The target is the Pcc1-like subunit of the KEOPS complex from Methanosalsum. The site in question is a mostly helical surface that mixes hydrophobic and charged side chains, and the binder is a nanobody.

Target sequence: MELTSRSIFEISDNSIARYIYDTLLPEIETPVSDRSNVMLFLEDNTLIMTVQSSDIISMRSALNTWLRLIAISYEIFNKLEADSALEI

Starting nanobody: QVQLVESGGGLVQAGDSLRLSCAASGRTSDISAYGWFRQAPGKERERVASIVLIGDYIDYADSVKGRFTISRDNAKRTLYLQMNTLKPEDTAVYYCAAYEVSPDSYWGQGTQVTVSS

Structure prediction before any mutation:
């Protein structure tokens, strides 16, 4: 049985969305499981993750991994931004 | 429970290089990012360089791109900032910071870098 999921994240700060995409895309393109396929897309400030898997166990594993990494990345980039960089 | 200690600052001439070190101690397993920041007298603290450990994502302030390099040695639990082609405007107290998702962040005491013309 083939399963597909799509997770959509509307991130109000376009820079944060770009940072998350750039940091995670290389990790996703390095395969860790033959039982699932994970793809990440960015359109402006919308981050879209698609997971295809052969079974529910593989789907849960992929979602747990990548949703957690998205959440961590979001929190960390927001903290770095809040501590200021002088932009000119 | 993380302590950060910066070292390697000093007085140098314009065009010189310095390497700053930040030794991390305590429970470092949950750190997700490190950063170098600087603050000159009368100015706001600015981010100089950062590394997010998930993908080793490195970012630099525009004013230091091509001159400064952030790196780390996991075995020594040490963060570095290699500063080349130093300018008088690089004069500041430099701080190391470490970030966890929770708690918020940890900061060192700072090390002074002074660049004379």
């Amino acid at each position: 049985m083939e399963l597909t999921s799509r997770s959509i994240f509307e991130i109000s700060d376009n820079s944060i969305a770009r940072y998350i995409y750039d940091t995670l895309l290389p990790e996703i393109e390095t395969p860790v499981s033959d039982r699932s396929n994970v793809m990440l897309f960015l359109e402006d400030n919308t981050l879209i993750m698609t997971v295809q898997s052969s079974d529910i166990i593989s789907m849960r594993s992929a979602l747990n991994t990548w949703l957690r990494l998205i959440a961590i990345s979001y929190e960390i980039f927001n903290k770095l931004e809040a501590d200021s960089a002088l932009e000119i | 429970q993380v302590q950060l200690v910066e070292s390697g600052g000093g007085l140098v001439q314009a065009g010189d290089s310095l390497r700053l070190s930040c030794a991390a101690s305590g429970r470092t397993s949950d750190i997700s990012a490190y950063g170098w920041f600087r603050q000159a007298p009368g100015k706001e603290r600015e981010r100089v360089a950062s590394i997010v450990l998930i993908g080793d994502y490195i970012d630099y302030a525009d004013s230091v791109k091509g001159r400064f390099t952030i790196s780390r040695d996991n075995a020594k639990r040490t963060l570095y900032l290699q500063m080349n082609t130093l300018k008088p405007e690089d004069t500041a107290v430099y701080y190391c910071a470490a970030y966890e998702v929770s708690p918020d962040s940890y900061w060192g005491q700072g090390t002074q870098v002074t660049v004379s013309s």

Residues are numbered sequentially along each chain, not by an antibody scheme. All structures and effects on binding described here are computed predictions, not laboratory measurements.

At the start, the nanobody's CDR2 places S50 against target L80, V52 against F77, I54 against L69 and I72, and Y57 across Y19, D22, T23 and F77. In CDR3, Y99 lies on target K79, L80 and D83, V101 meets I72 and E75, and D104 forms a salt bridge with K79. S32 of CDR1 rests on target I76, while framework residues F37 and W107 contact target D83.

The first design makes the substitution P103A in CDR3, and predicted binding is improved. Proline only grazes target K79, whereas alanine forms a backbone hydrogen bond to it, and binder V101 gains contact with target I76. Removing the rigid ring probably lets the loop settle against the helix. This design becomes the running best.

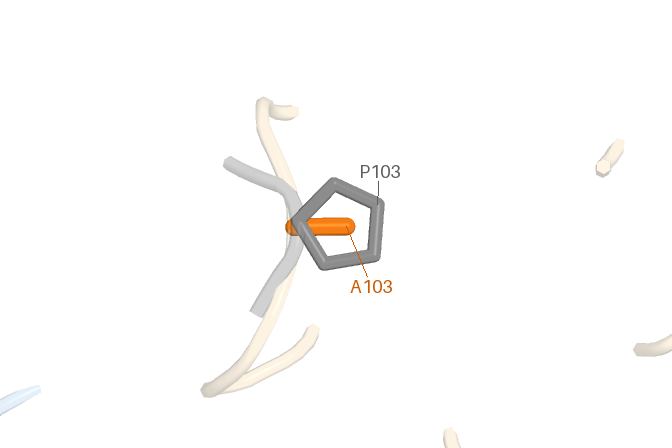
P103A is shown with the old side chain in gray and the new in orange, with no target residue (blue in other close-ups) near enough to draw. The close-ups each come from a single predicted structure, whose polar contacts are dashed; the description keeps to bonds found in a majority of the models.

Next door, S102G leaves predicted binding essentially unchanged. The serine brushes target K79. Glycine makes a backbone hydrogen bond to target E75, but binder V101 loses its own to K79, which looks like an even trade. The running best keeps serine.

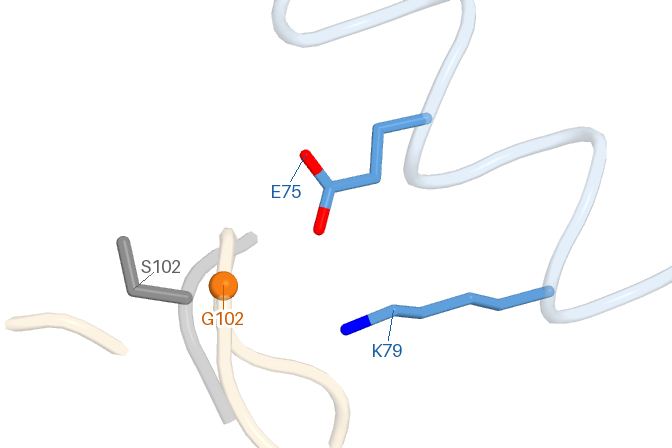
S102G is shown with target E75 and K79.

Y99R, also in CDR3, is predicted to be severely damaging. Tyrosine lies against target K79, L80 and D83 and hydrogen-bonds to D83; with arginine, the nanobody cannot be placed reliably. Although arginine might seem a good partner for D83, it probably cannot replace the ring's packing, and it would bring positive charge near K79.

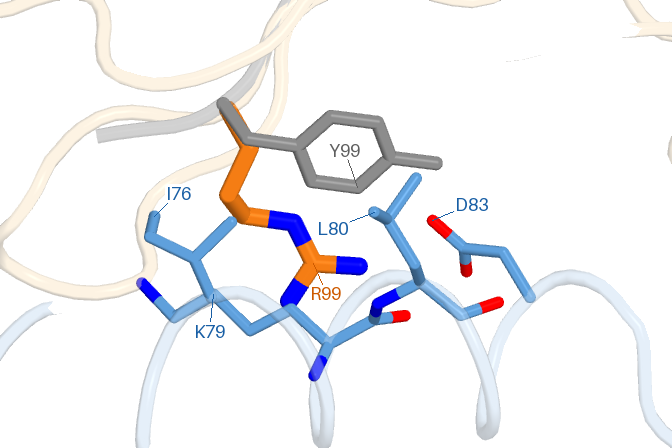
Y99R is laid onto the earlier design's pose, beside target I76, K79, L80 and D83.

S105P is predicted to be tolerated, without benefit. Serine and proline alike only skim target D83, so this CDR3 position seems to contribute little directly. Elsewhere, binder I54 loses some packing against target T23. The substitution is not kept.

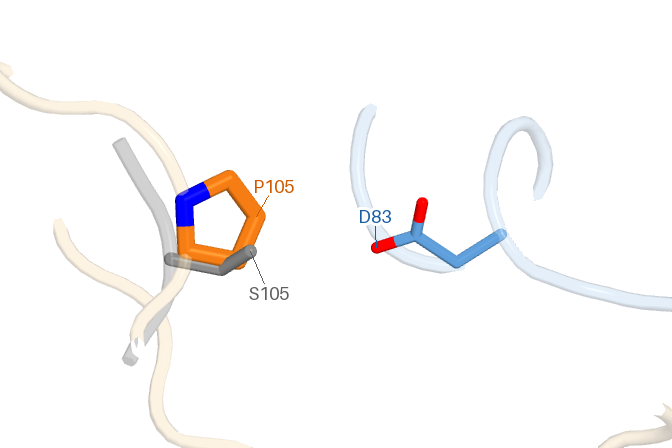
S105P is shown next to target D83.

For D59Q in CDR2, the predicted effect is positive. Aspartate lightly touches target Y19, and glutamine is similarly marginal against Y19 and F77. The clearer change is in binder framework residue R47, which now rests on target L80 and forms a salt bridge with E81. Removing a nearby negative charge may free this arginine to face the target. Binder I54 loses its packing on target T23, but P103A+D59Q becomes the running best.

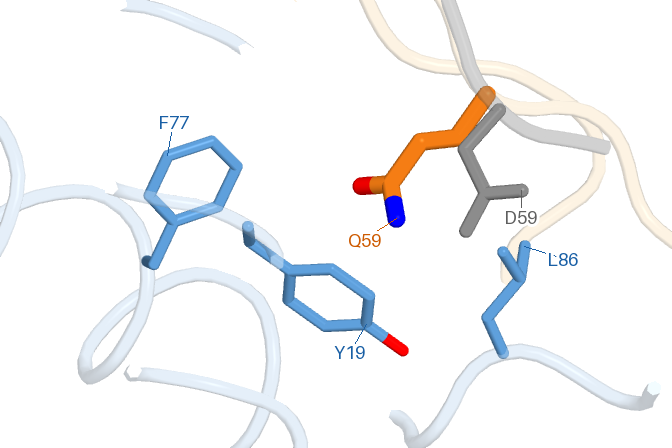
D59Q is shown with target Y19, F77 and L86.

In CDR1, A33W sharply reduces predicted binding. Alanine sits just within reach of target I76 and L80, and tryptophan leaves no dependable model of the complex. Light contact does not always mean spare room: the large ring probably does not fit.

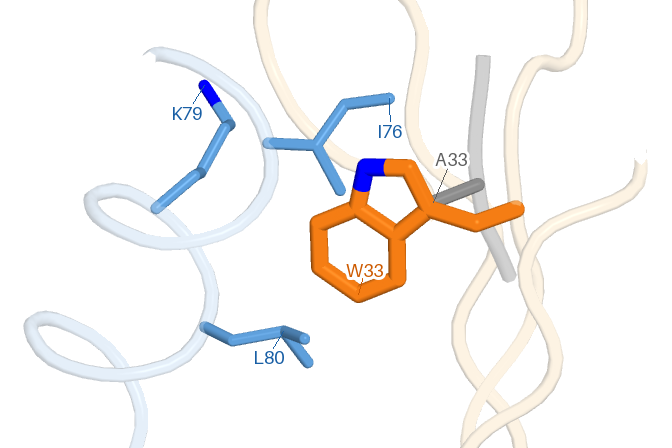
A33W appears beside target I76, K79 and L80.

The predicted effect of I54F in CDR2 is negative. Isoleucine nestles against target L69 and I72, with a backbone hydrogen bond to T23. Phenylalanine gives these up to lie on T23 and L24, and binder V52 loses its contact with target I76. Both side chains are hydrophobic, so shape is the likely problem.

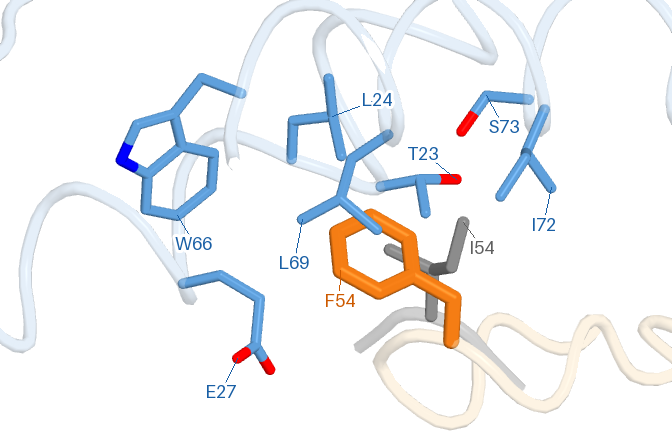
I54F is shown among target T23, L24, E27, W66, L69, I72 and S73.

With Y57K, in the same loop, predicted binding is greatly reduced. Tyrosine spans target Y19, D22, T23 and F77, while lysine keeps only T23. Binder I54 and Q59 gain packing on target T23 and Y19, respectively, but binder V52 leaves target I76. A flexible, charged chain seems a poor cover for this partly aromatic patch.

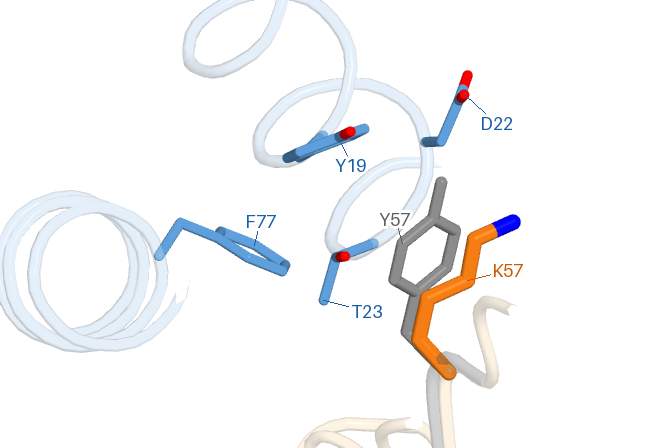
Y57K is shown with target Y19, D22, T23 and F77.

Back in CDR3, S102T has a neutral predicted effect. Threonine, like serine, makes only glancing contact with target K79, and the extra methyl group apparently finds nothing to rest on. The running best stands.

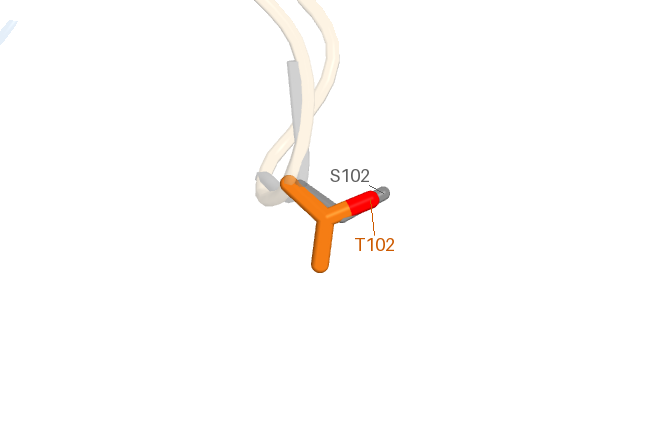
S102T is shown with no target residue near enough to draw.

S50G in CDR2 is predicted to be highly damaging. Serine sits against target L80, whereas glycine has no consistent contact, and added packing of binder I54 on target T23 does not compensate. Even a small side chain can matter, perhaps by filling a gap or by keeping the backbone less flexible than glycine would.

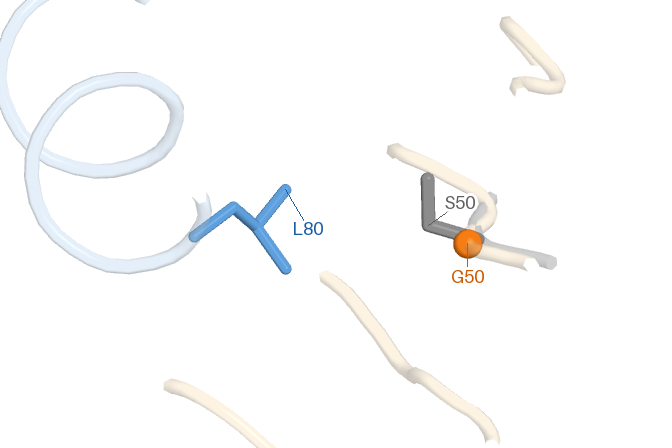
S50G is shown beside target L80.

Predicted binding is about the same after E100V in CDR3. Either residue hydrogen-bonds to target K79 through its backbone, which may explain why the charge is dispensable. Nearby, binder S102 gains a backbone hydrogen bond to target E75 as binder V101 loses its bond to K79. Glutamate stays.

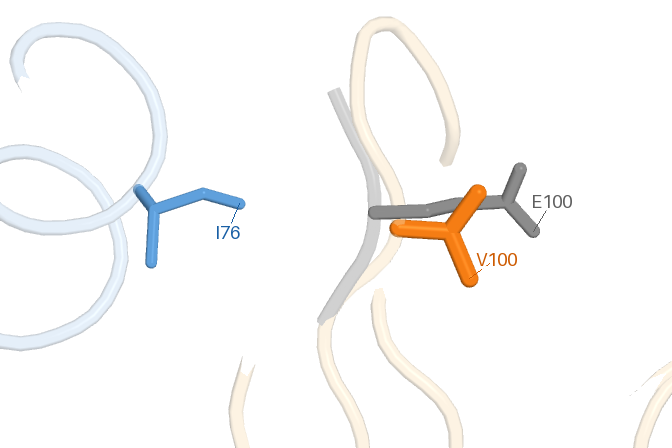
E100V is shown with target I76.

A33N has a strongly negative predicted effect. In place of alanine's light touch on target I76 and L80, there is no trustworthy arrangement of the two proteins. Asparagine is much smaller and more polar than tryptophan, so their shared result suggests that this position has little room beyond a methyl group.

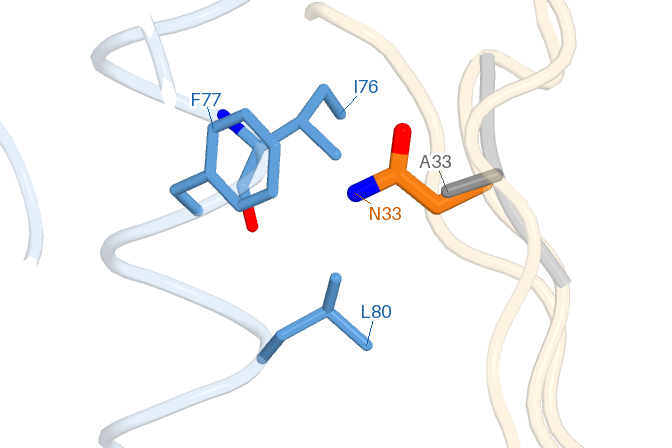
A33N is laid onto the earlier design's pose, beside target I76, F77 and L80.

G55D in CDR2 reduces predicted binding. Glycine's backbone hydrogen-bonds to target E27. Aspartate loses that bond and presses on P26 and E27, bringing like charges together, which probably adds to the cost. Binder I54 also shifts, leaving target I72 and meeting L24.

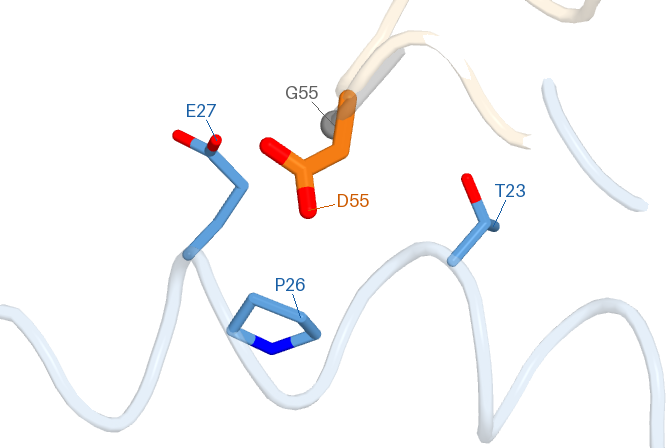
G55D is shown with target T23, P26 and E27.

Q59V is predicted to be very damaging. Direct contact changes little, since valine still grazes target Y19, though no longer F77. However, binder R47 comes off target L80, and a new salt bridge and hydrogen bond from binder R45 to target D83 do not rescue the design. Of aspartate, valine and glutamine, only glutamine comes with R47 resting on L80, suggesting that this position acts indirectly.

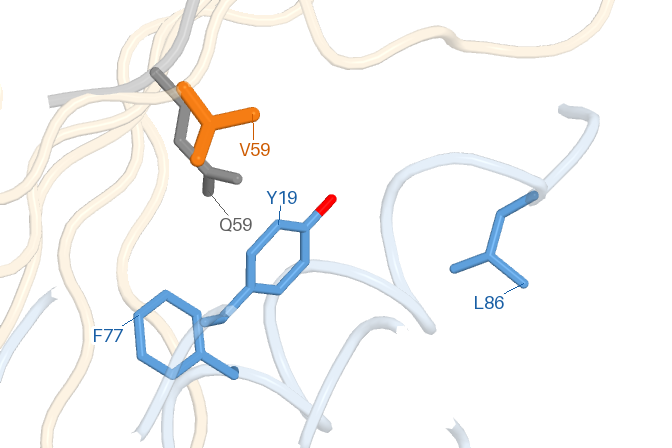
Q59V appears with target Y19, F77 and L86.

For V101I in CDR3, the predicted effect is negative. Both residues contact target I72, E75 and I76 and make a backbone hydrogen bond to K79. The added methyl group might crowd a snug fit, but the contacts do not explain the result.

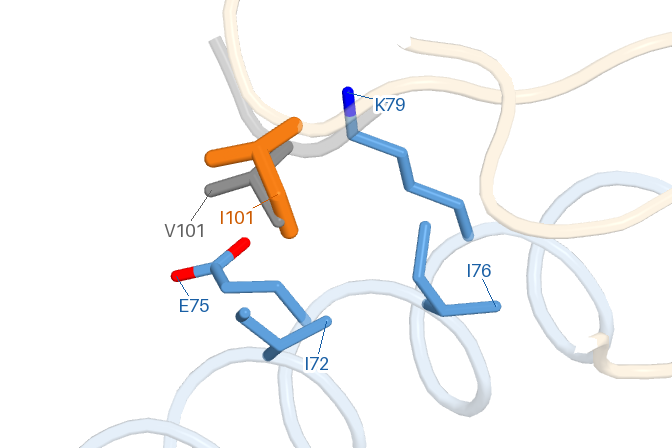
V101I is shown with target I72, E75, I76 and K79.

Predicted binding is reduced by Y57R. Arginine keeps tyrosine's contacts with target D22 and T23 and adds a salt bridge to D22, but it lets go of Y19 and F77. As with lysine, binder I54 and Q59 gain packing on target T23 and Y19. The salt bridge may be why arginine costs less than lysine.

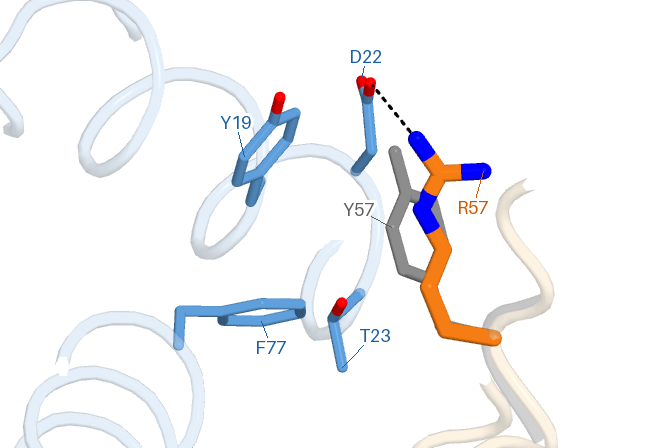
Y57R is shown beside target Y19, D22, T23 and F77.

At the same position, Y57L is predicted to be tolerated. Leucine holds target D22, T23 and F77 but loses Y19, which binder Q59 picks up, while binder I54 again meets T23. Those neighboring gains also occur with lysine and arginine, so the distinguishing feature appears to be an uncharged side chain that reaches F77. With no clear advantage from leucine, tyrosine stays.

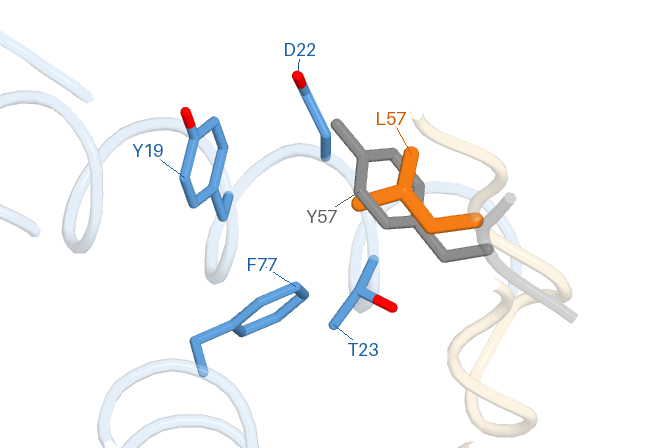
Y57L appears with target Y19, D22, T23 and F77.

D56G in CDR2 leaves predicted binding effectively unchanged. Neither residue makes lasting contact with the target, which fits the neutral result. Packing of binder I54 on target T23 reappears, but it comes and goes across designs without tracking the outcome. The substitution is not carried forward.

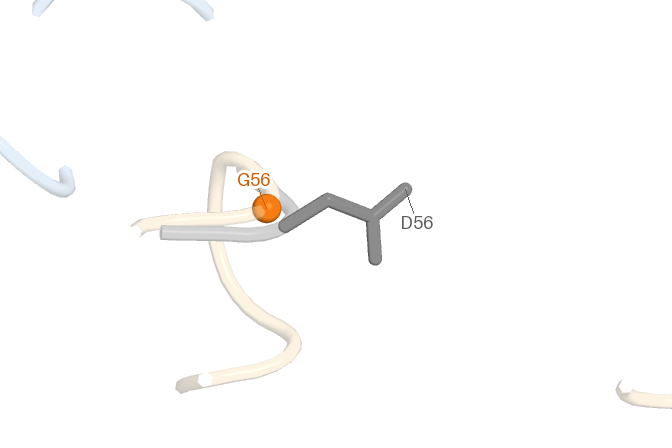
D56G is shown with no target residue close enough to include.

G55L is predicted to be damaging. Leucine leans on target L24 and E27, and binder Q59 gains packing on target Y19, but glycine's backbone hydrogen bond to E27 disappears. Because uncharged leucine shares this loss with aspartate, repulsion cannot be the whole explanation. The loop may need a backbone shape that glycine adopts most easily.

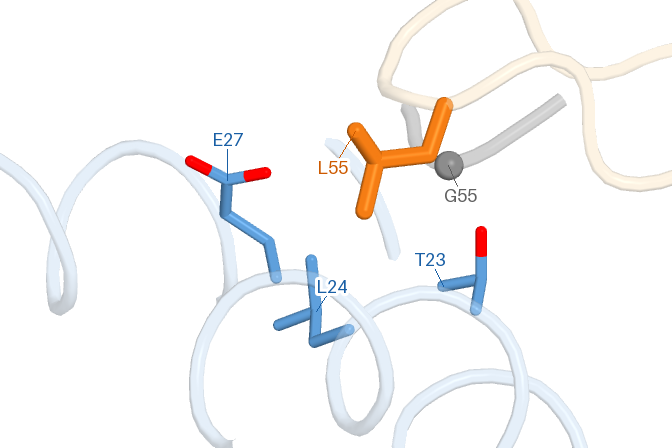
G55L is shown with target T23, L24 and E27.

The best design overall is P103A+D59Q. Its predicted binding is greatly improved over the starting nanobody, and its interface is modelled with confidence.

Final nanobody: QVQLVESGGGLVQAGDSLRLSCAASGRTSDISAYGWFRQAPGKERERVASIVLIGDYIQYADSVKGRFTISRDNAKRTLYLQMNTLKPEDTAVYYCAAYEVSADSYWGQGTQVTVSS

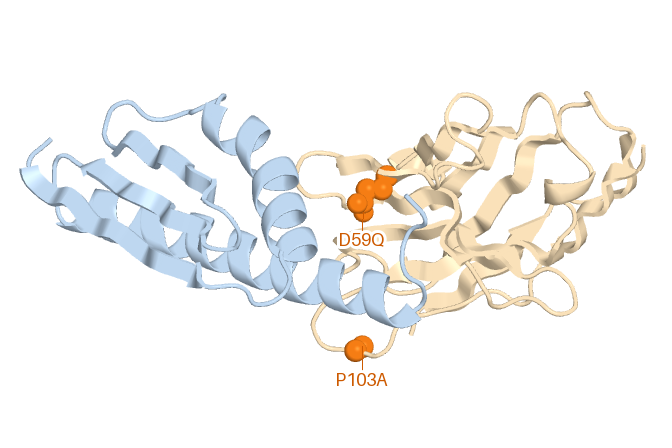
The whole final complex is shown with the target in pale blue, the binder in pale orange and the side chains of P103A+D59Q as orange spheres.

The predictions favor a binder that covers the target's hydrophobic stretch of L69, I72, I76, F77 and L80 with closely fitting side chains. On the nanobody, that means isoleucine at 54, valines at 52 and 101, tyrosine at 99, and tyrosine or leucine at 57. Small residues matter too: alanine at 33, serine at 50, and glycine at 55 with its backbone bond to target E27.

Around this core, the predictions favor polar partners for the target's charges. Alanine at binder position 103 adds to the CDR3 backbone's hold on target K79, and glutamine at 59 appears to help binder R47 reach target L80 and E81. Binder positions 56, 100, 102 and 105 accept the substitutions tried, without predicted gain. The changes to avoid, by these predictions, are extra bulk at 33, 54, 55 or 101, positive charge at 57 or 99, aspartate or valine at 59, and loss of the side chain at 50.